The starting design was a 116-residue nanobody (VHH), modelled against a largely helical patch on a bacterial cysteine methyltransferase.

Target sequence: MEESFFERAWDVVRQIPEGRVASYGQVARLMGAPRCARQVGFAMHASPGVAGGVPCHRVVFADGSLAPGFAFGGPGEQRRMLESEGVRFLPDGRVDMDACAWELGLVE

Starting nanobody: QLQLVESGGGLVQAGGSLRLSCTASGSSNEMGWFRQGPGKEREFVAYINVIGGSTEYADSVKGRFTISRDNAKNTLYLQMNSLKSEDTAVYYCAAEPLSIIGSFVWGKGTRVTVSS

Residues are numbered sequentially along each chain, not by an antibody convention. The binder's F34, F44, Y47 and F104 formed an aromatic surface over the target's F6, F42, H45 and A46. On one side, binder E56 hydrogen-bonded to the target near its N-terminus. On the other, the binder's CDR3 loop held target R38 through the backbone of P97 and L98, while I101 lay against target Y24, A37 and R38. All structures and effects on binding described here came from computation, not experiment.

The starting design served as the first baseline. The first mutation, Y47F, removed the hydroxyl from a binder tyrosine that rested against target F6 and F42. The variant scored far below the baseline and could not be placed reliably on the target. Since phenylalanine keeps the ring, the hydroxyl may have mattered, although the tyrosine's contacts included no hydrogen bond to the target that would explain why.

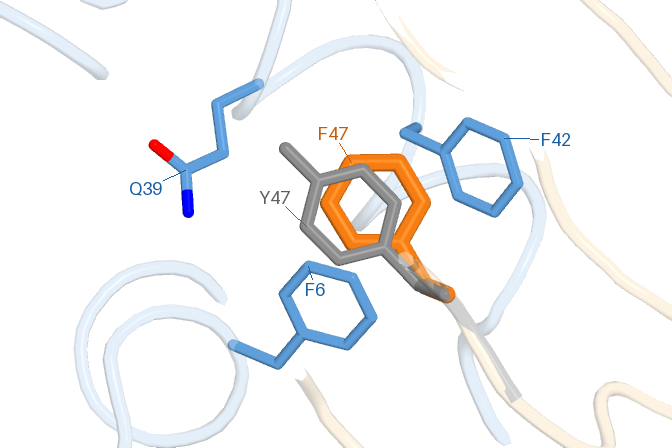
Y47F laid onto the baseline pose near target F6, Q39 and F42, with the old side chain in gray, the new one in orange and target residues in blue. The close-ups each come from a single predicted structure, whose polar contacts are dashed; the text follows the consensus of the predictions, so the two can differ.

Y47I exchanged the same ring, with its contacts to target F6 and F42, for a branched aliphatic side chain. This was predicted to weaken binding greatly, and no dependable pose emerged. Hydrophobicity alone was apparently not enough beside the two target phenylalanines.

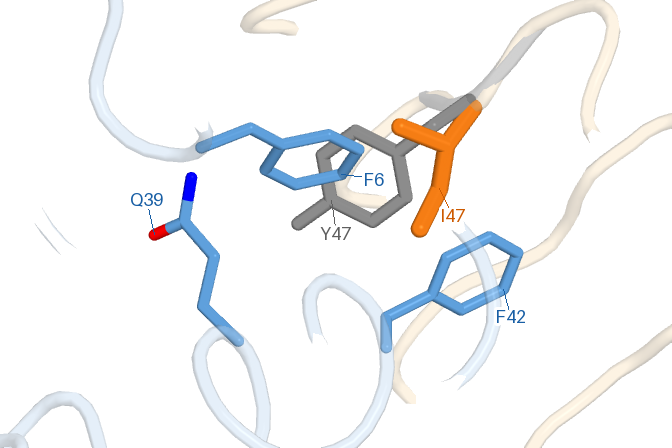
Y47I superimposed on the baseline pose, with target F6, Q39 and F42.

Y47V put a smaller branched residue in the tyrosine's place. It too underperformed by a wide margin in silico, leaving the binder's position uncertain. Valine has neither a ring nor a polar group, and it was probably too short to span the same surface.

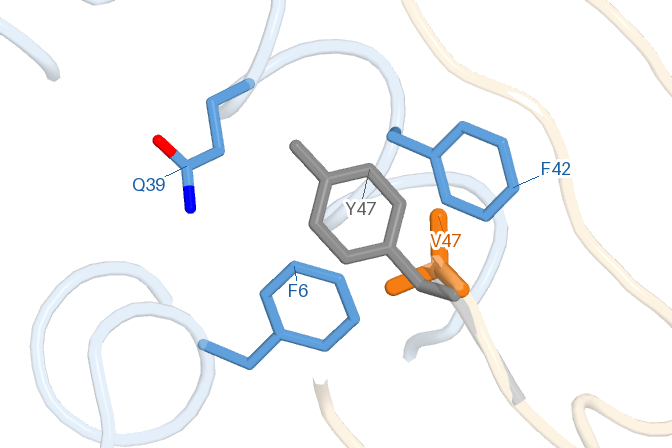
Y47V overlaid on the baseline pose beside target F6, Q39 and F42.

Binder F104 leaned on target F42 and H45, and F104E replaced it with an acidic residue. The variant scored below the baseline and had no well-defined pose. A likely reason was the cost of stripping water from a carboxylate to set it against a mostly aromatic surface.

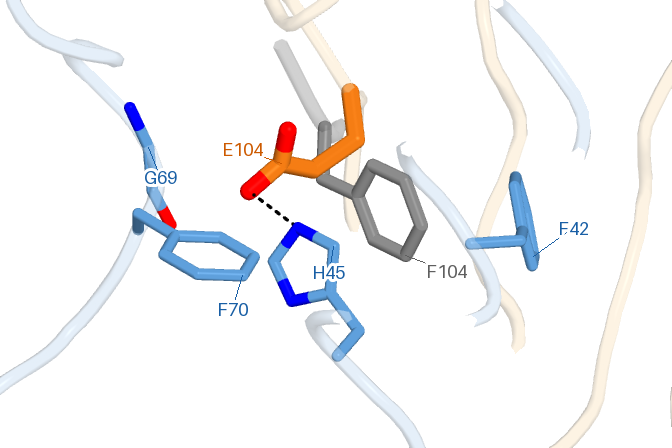
F104E with target F42, H45, G69 and F70.

Y47H offered target F6 and F42 a smaller, polar ring in place of the tyrosine. Predicted binding weakened, though less than with the other substitutions there. The pose was again unresolved, but the ranking suggested that this position suited a ring bearing a polar group, which histidine partly supplied. Y47 was retained.

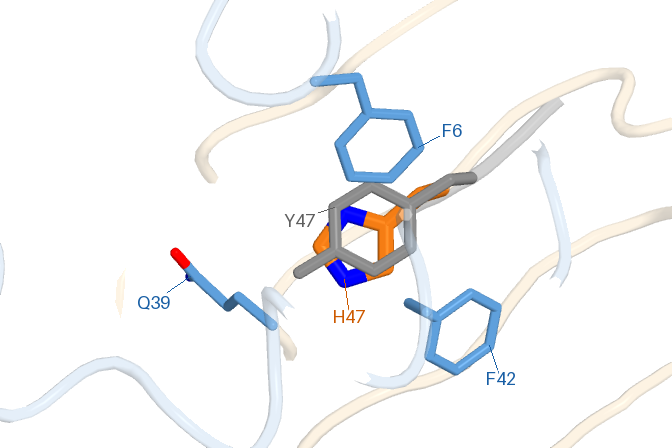
Y47H near target F6, Q39 and F42.

Binder E56 hydrogen-bonded to target S4 and to the backbone of F5 and F6, and it also touched F6. E56A cut this side chain back to a methyl group. The variant fell far below the baseline in silico, with no trustworthy placement. Backbone NH groups at the start of a helix lack partners within it and attract carboxylates, so the glutamate probably anchored the binder by capping this target helix.

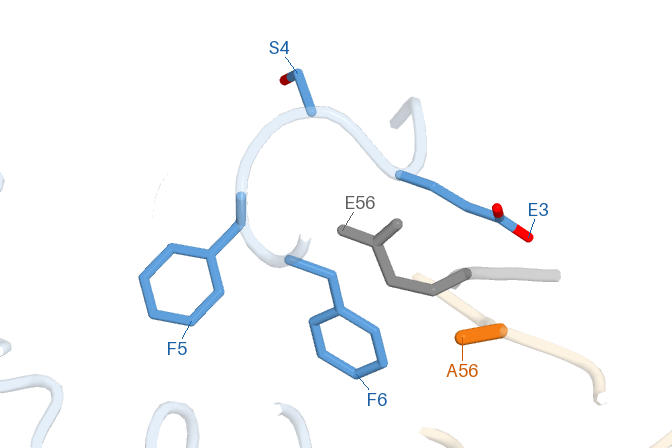
E56A beside target E3, S4, F5 and F6.

I100M introduced a longer, more flexible side chain at a CDR3 position that only grazed target R38 and F61. The variant scored about level with the baseline. The methionine reached target P68, but this contact brought no evident benefit, perhaps because ordering a flexible chain has its own cost. I100 was kept.

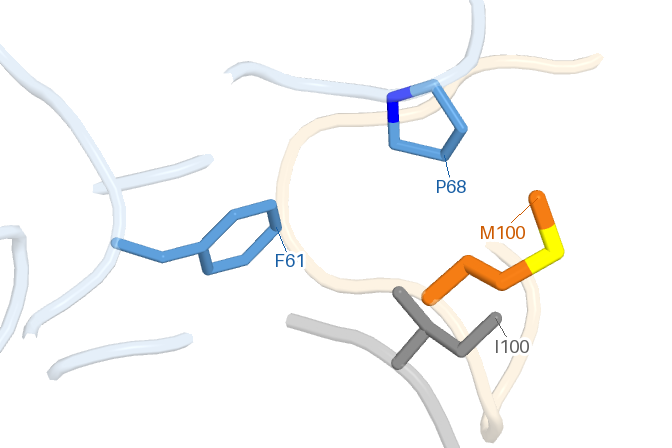
I100M with target F61 and P68.

The neighbouring binder residue, S99, had only marginal contact with target R38, and S99D gave it a negative charge. Predicted binding was essentially unchanged. The aspartate remained at the fringe of R38 and formed no salt bridge, suggesting that opposite charges needed suitable geometry as well as proximity. The mutation was not carried forward.

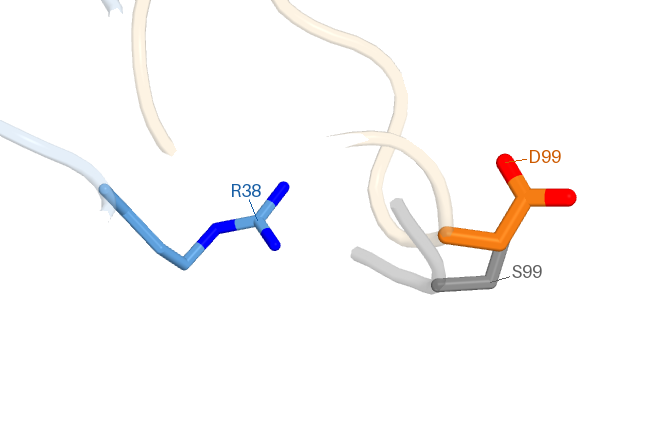
S99D and target R38.

F104L replaced the binder ring lying against target F42 and H45 with a smaller, still hydrophobic side chain. The variant outperformed the baseline in silico. Leucine kept both contacts, and new ones appeared along CDR3: binder E96 formed a salt bridge with target R38, the I100 backbone hydrogen-bonded to the same arginine, and S103 met target P68. The reduced bulk may have let the loop settle more closely onto the target. This variant became the baseline.

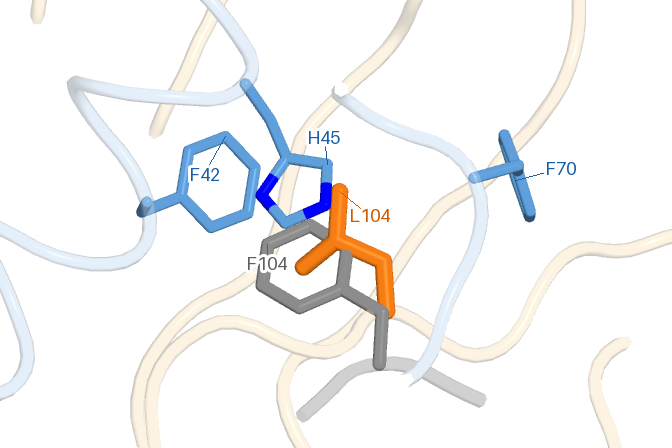
F104L with target F42, H45 and F70.

S103R and L104R together put arginines where the binder's serine had touched target P68 and its leucine had touched target F42 and H45. The pair was predicted to weaken binding sharply, and the model gave no reliable complex. Two long, positive side chains plausibly fitted poorly on a largely nonpolar patch, in a loop that also engaged target R38. Their separate effects could not be distinguished.

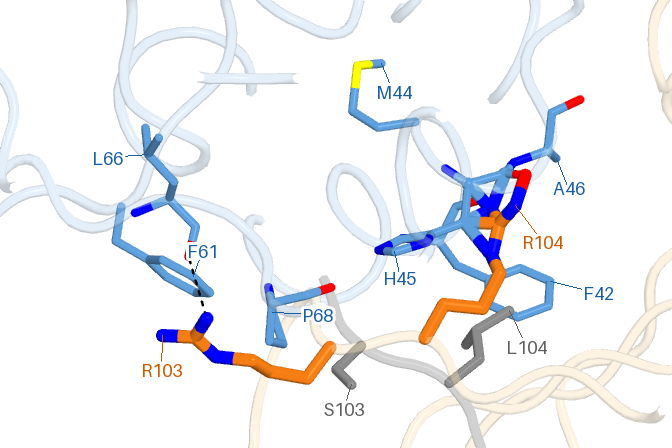
S103R and L104R among target F42, M44, H45, A46, F61, L66 and P68.

Binder I101 sat against target Y24, A37 and R38, and I101L moved its branch point without changing its size. The variant scored below the baseline. Leucine preserved those contacts and added target F61, but binder S103 lost its contact with target P68. The altered shape may have nudged the rest of the loop out of position, outweighing the local gain.

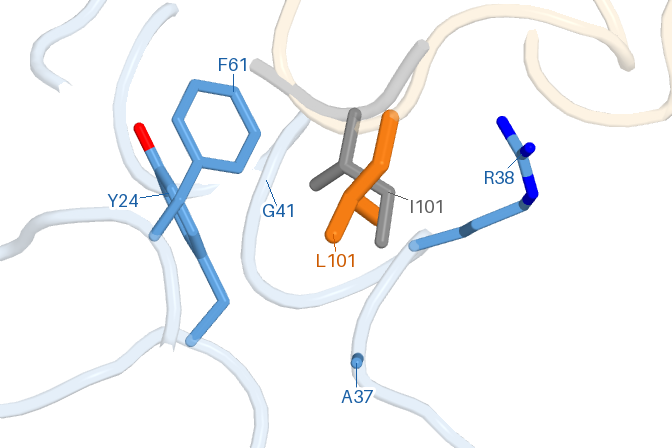
I101L with target Y24, A37, R38, G41 and F61.

Binder G102 lay just within reach of target Y24, G41, H45, A67 and P68. G102A, which added a single methyl group, was predicted to strengthen binding. The alanine packed against target Y24 and F61, and its backbone hydrogen-bonded to target H45. The methyl probably filled a small gap, and replacing glycine may also have reduced the loop's flexibility. The baseline now carried F104L and G102A.

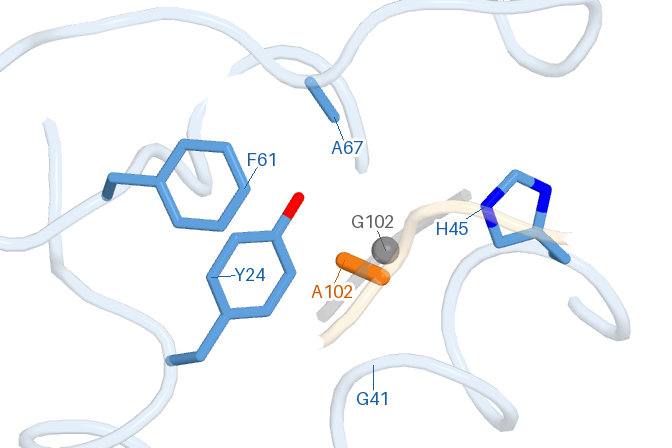
G102A surrounded by target Y24, G41, H45, F61 and A67.

In this baseline, binder I101 contacted target Y24, A37, R38 and F61, while L104 still met target F42 and H45. The next variant combined I101V with L104I, and it scored far below the baseline. I104 kept the leucine's partners, but V101 was left with only a glancing contact to F61. Target R38 lost its salt bridge to binder E96 and its hydrogen bond to the I100 backbone, while binder Y47 gained a contact with target Q39. The lost packing pointed toward the shorter valine, although neither mutation was tested alone.

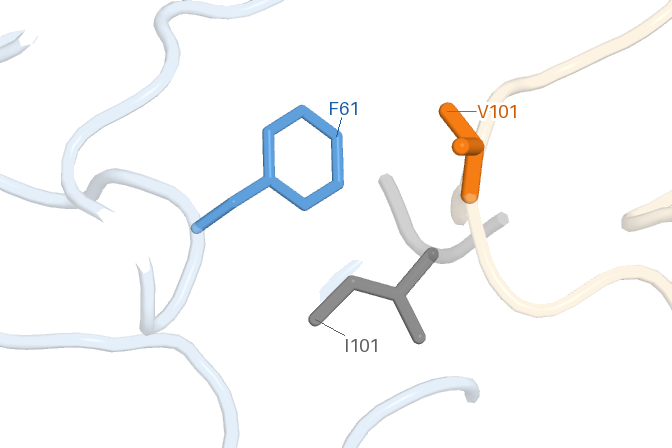
I101V and target F61, with the baseline binder laid onto the variant's pose.

I101Y placed a large aromatic residue in the isoleucine's site among target Y24, A37, R38 and F61. It underperformed severely in silico. The tyrosine kept all those partners except Y24, and the bonds from binder E96 and I100 to target R38 again disappeared. The site appeared to need isoleucine's particular size and shape to keep the surrounding loop seated.

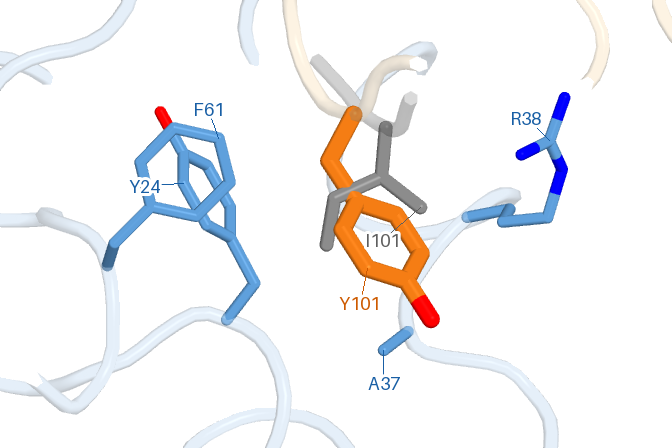
I101Y with target Y24, A37, R38 and F61.

E30D and E56Y changed two binder glutamates at once. E30 lay against target Q39 and F42 in the baseline, and E56 made the hydrogen bonds to target S4, F5 and F6. The combination was predicted to weaken binding. D30 reached only F42, and Y56 rested on S4 and F6 without hydrogen bonding. The backbone bonds from binder P97, L98 and I100 to target R38 were also lost. Removal of the helix cap would be consistent with the E56A result, but the shorter residue at position 30 may have contributed.

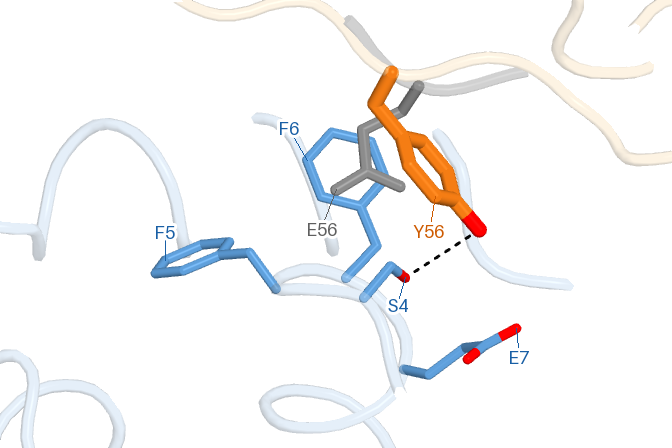
E56Y beside target S4, F5, F6 and E7.

N29D added a charge at a binder position with no consistent target contact, and the accompanying E30L removed one from the residue touching target Q39 and F42. This variant scored above the baseline. D29 formed a salt bridge with target R38, and L30 packed against R38, Q39 and F42. The binder's E96 backbone gained a hydrogen bond to R38 as the I100 backbone lost one, and binder D59 came close to the like-charged target E7, as it had at the start. Moving the negative charge by one position plausibly aimed it better at the arginine while giving F42 a nonpolar neighbour. Neither mutation could be credited alone, and both joined the baseline.

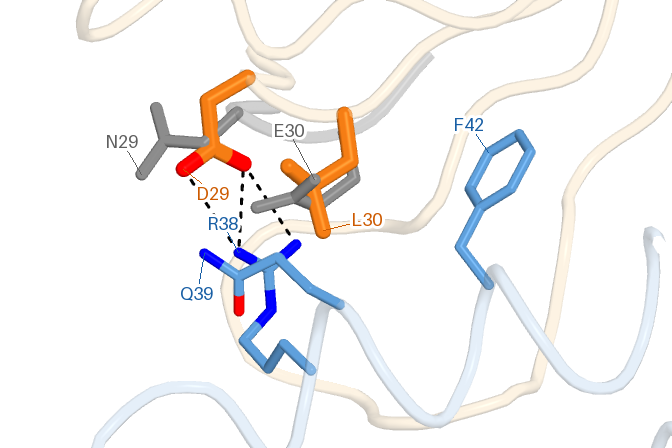
N29D and E30L with target R38, Q39 and F42.

Binder G32 only brushed target F42, and G32L gave it a bulky hydrophobic side chain. The variant scored far below the baseline, with no convincing pose. There was probably little room above this glycine, so the leucine may have collided with F42 or displaced nearby binder side chains.

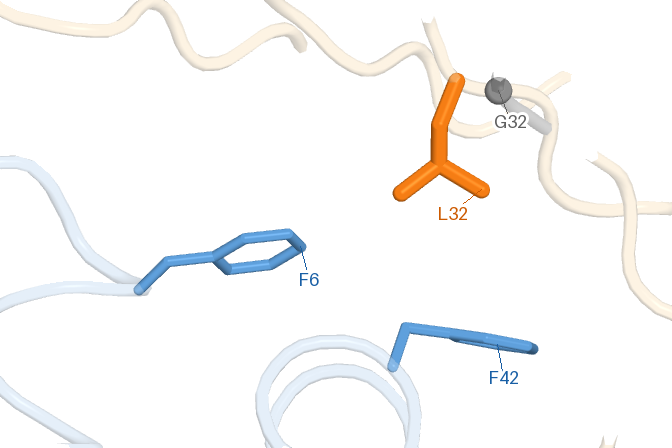
G32L near target F6 and F42.

L98I altered the branching of a binder residue that hydrogen-bonded to target R38 through its backbone. The variant performed on a par with the baseline in silico. The hydrogen bond persisted, as might be expected of an interaction that did not involve the side chain. L98 stayed in the baseline.

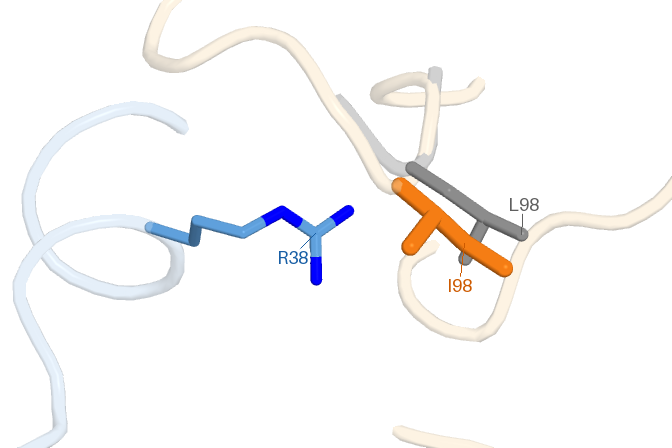
L98I and target R38.

L30W enlarged the binder residue lying on target R38, Q39 and F42, and G32K, in the same variant, put a long, charged side chain on the glycine at the edge of F42. Together they were predicted to weaken binding greatly. No pose could be assigned with confidence. Crowding around F42 was a reasonable explanation and agreed with G32L, but the tryptophan's share was unknown.

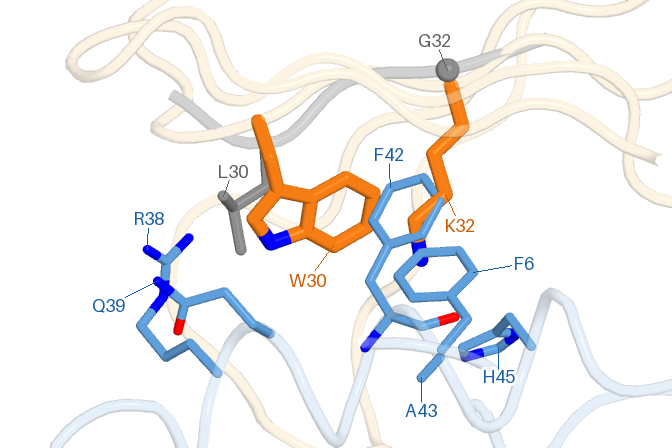
L30W and G32K laid onto the baseline pose, with target F6, R38, Q39, F42, A43 and H45.

The highest-ranked design in the series carried N29D, E30L, G102A and F104L. It scored far above the starting design, and its interface was predicted with moderate confidence.

Final nanobody: QLQLVESGGGLVQAGGSLRLSCTASGSSDLMGWFRQGPGKEREFVAYINVIGGSTEYADSVKGRFTISRDNAKNTLYLQMNSLKSEDTAVYYCAAEPLSIIASLVWGKGTRVTVSS

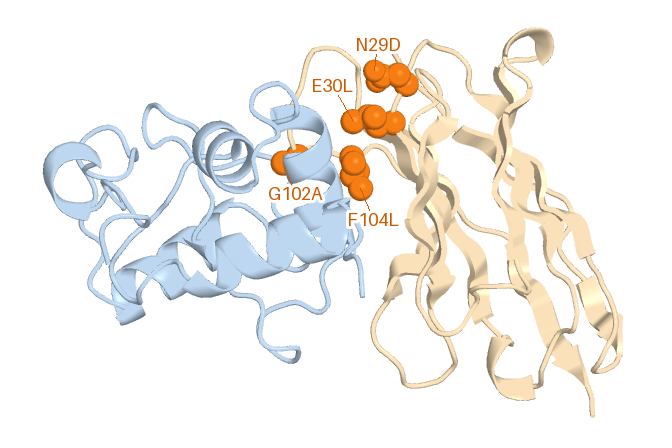
The whole final complex, with the target in pale blue, the binder in pale orange and the side chains that differ from the start as orange spheres.

Against this target, the predictions favored a binder that covered target F6, F42, H45 and A46 with a closely fitted hydrophobic surface. Binder L30, F34, F44, Y47 and L104 supplied it. Position 47 did best with tyrosine, ahead of even phenylalanine, and position 104 did better with leucine than with phenylalanine or glutamate. Near target Y24 and F61, the preferred binder residues were isoleucine at 101 and alanine at 102.

The predictions also favored a polar anchor on each side of this surface. Binder E56 hydrogen-bonded to the start of the helix carrying target F5 and F6, while target R38 was held by salt bridges from binder D29 and E96 and by the backbone of E96, P97 and L98. The substitutions tried at binder positions 98, 99 and 100 made little difference. The changes to avoid, on this computed evidence, were replacing Y47, removing the carboxylate at 56, resizing or reshaping I101, adding bulk at G32, and introducing charge at 104, alone or together with 103.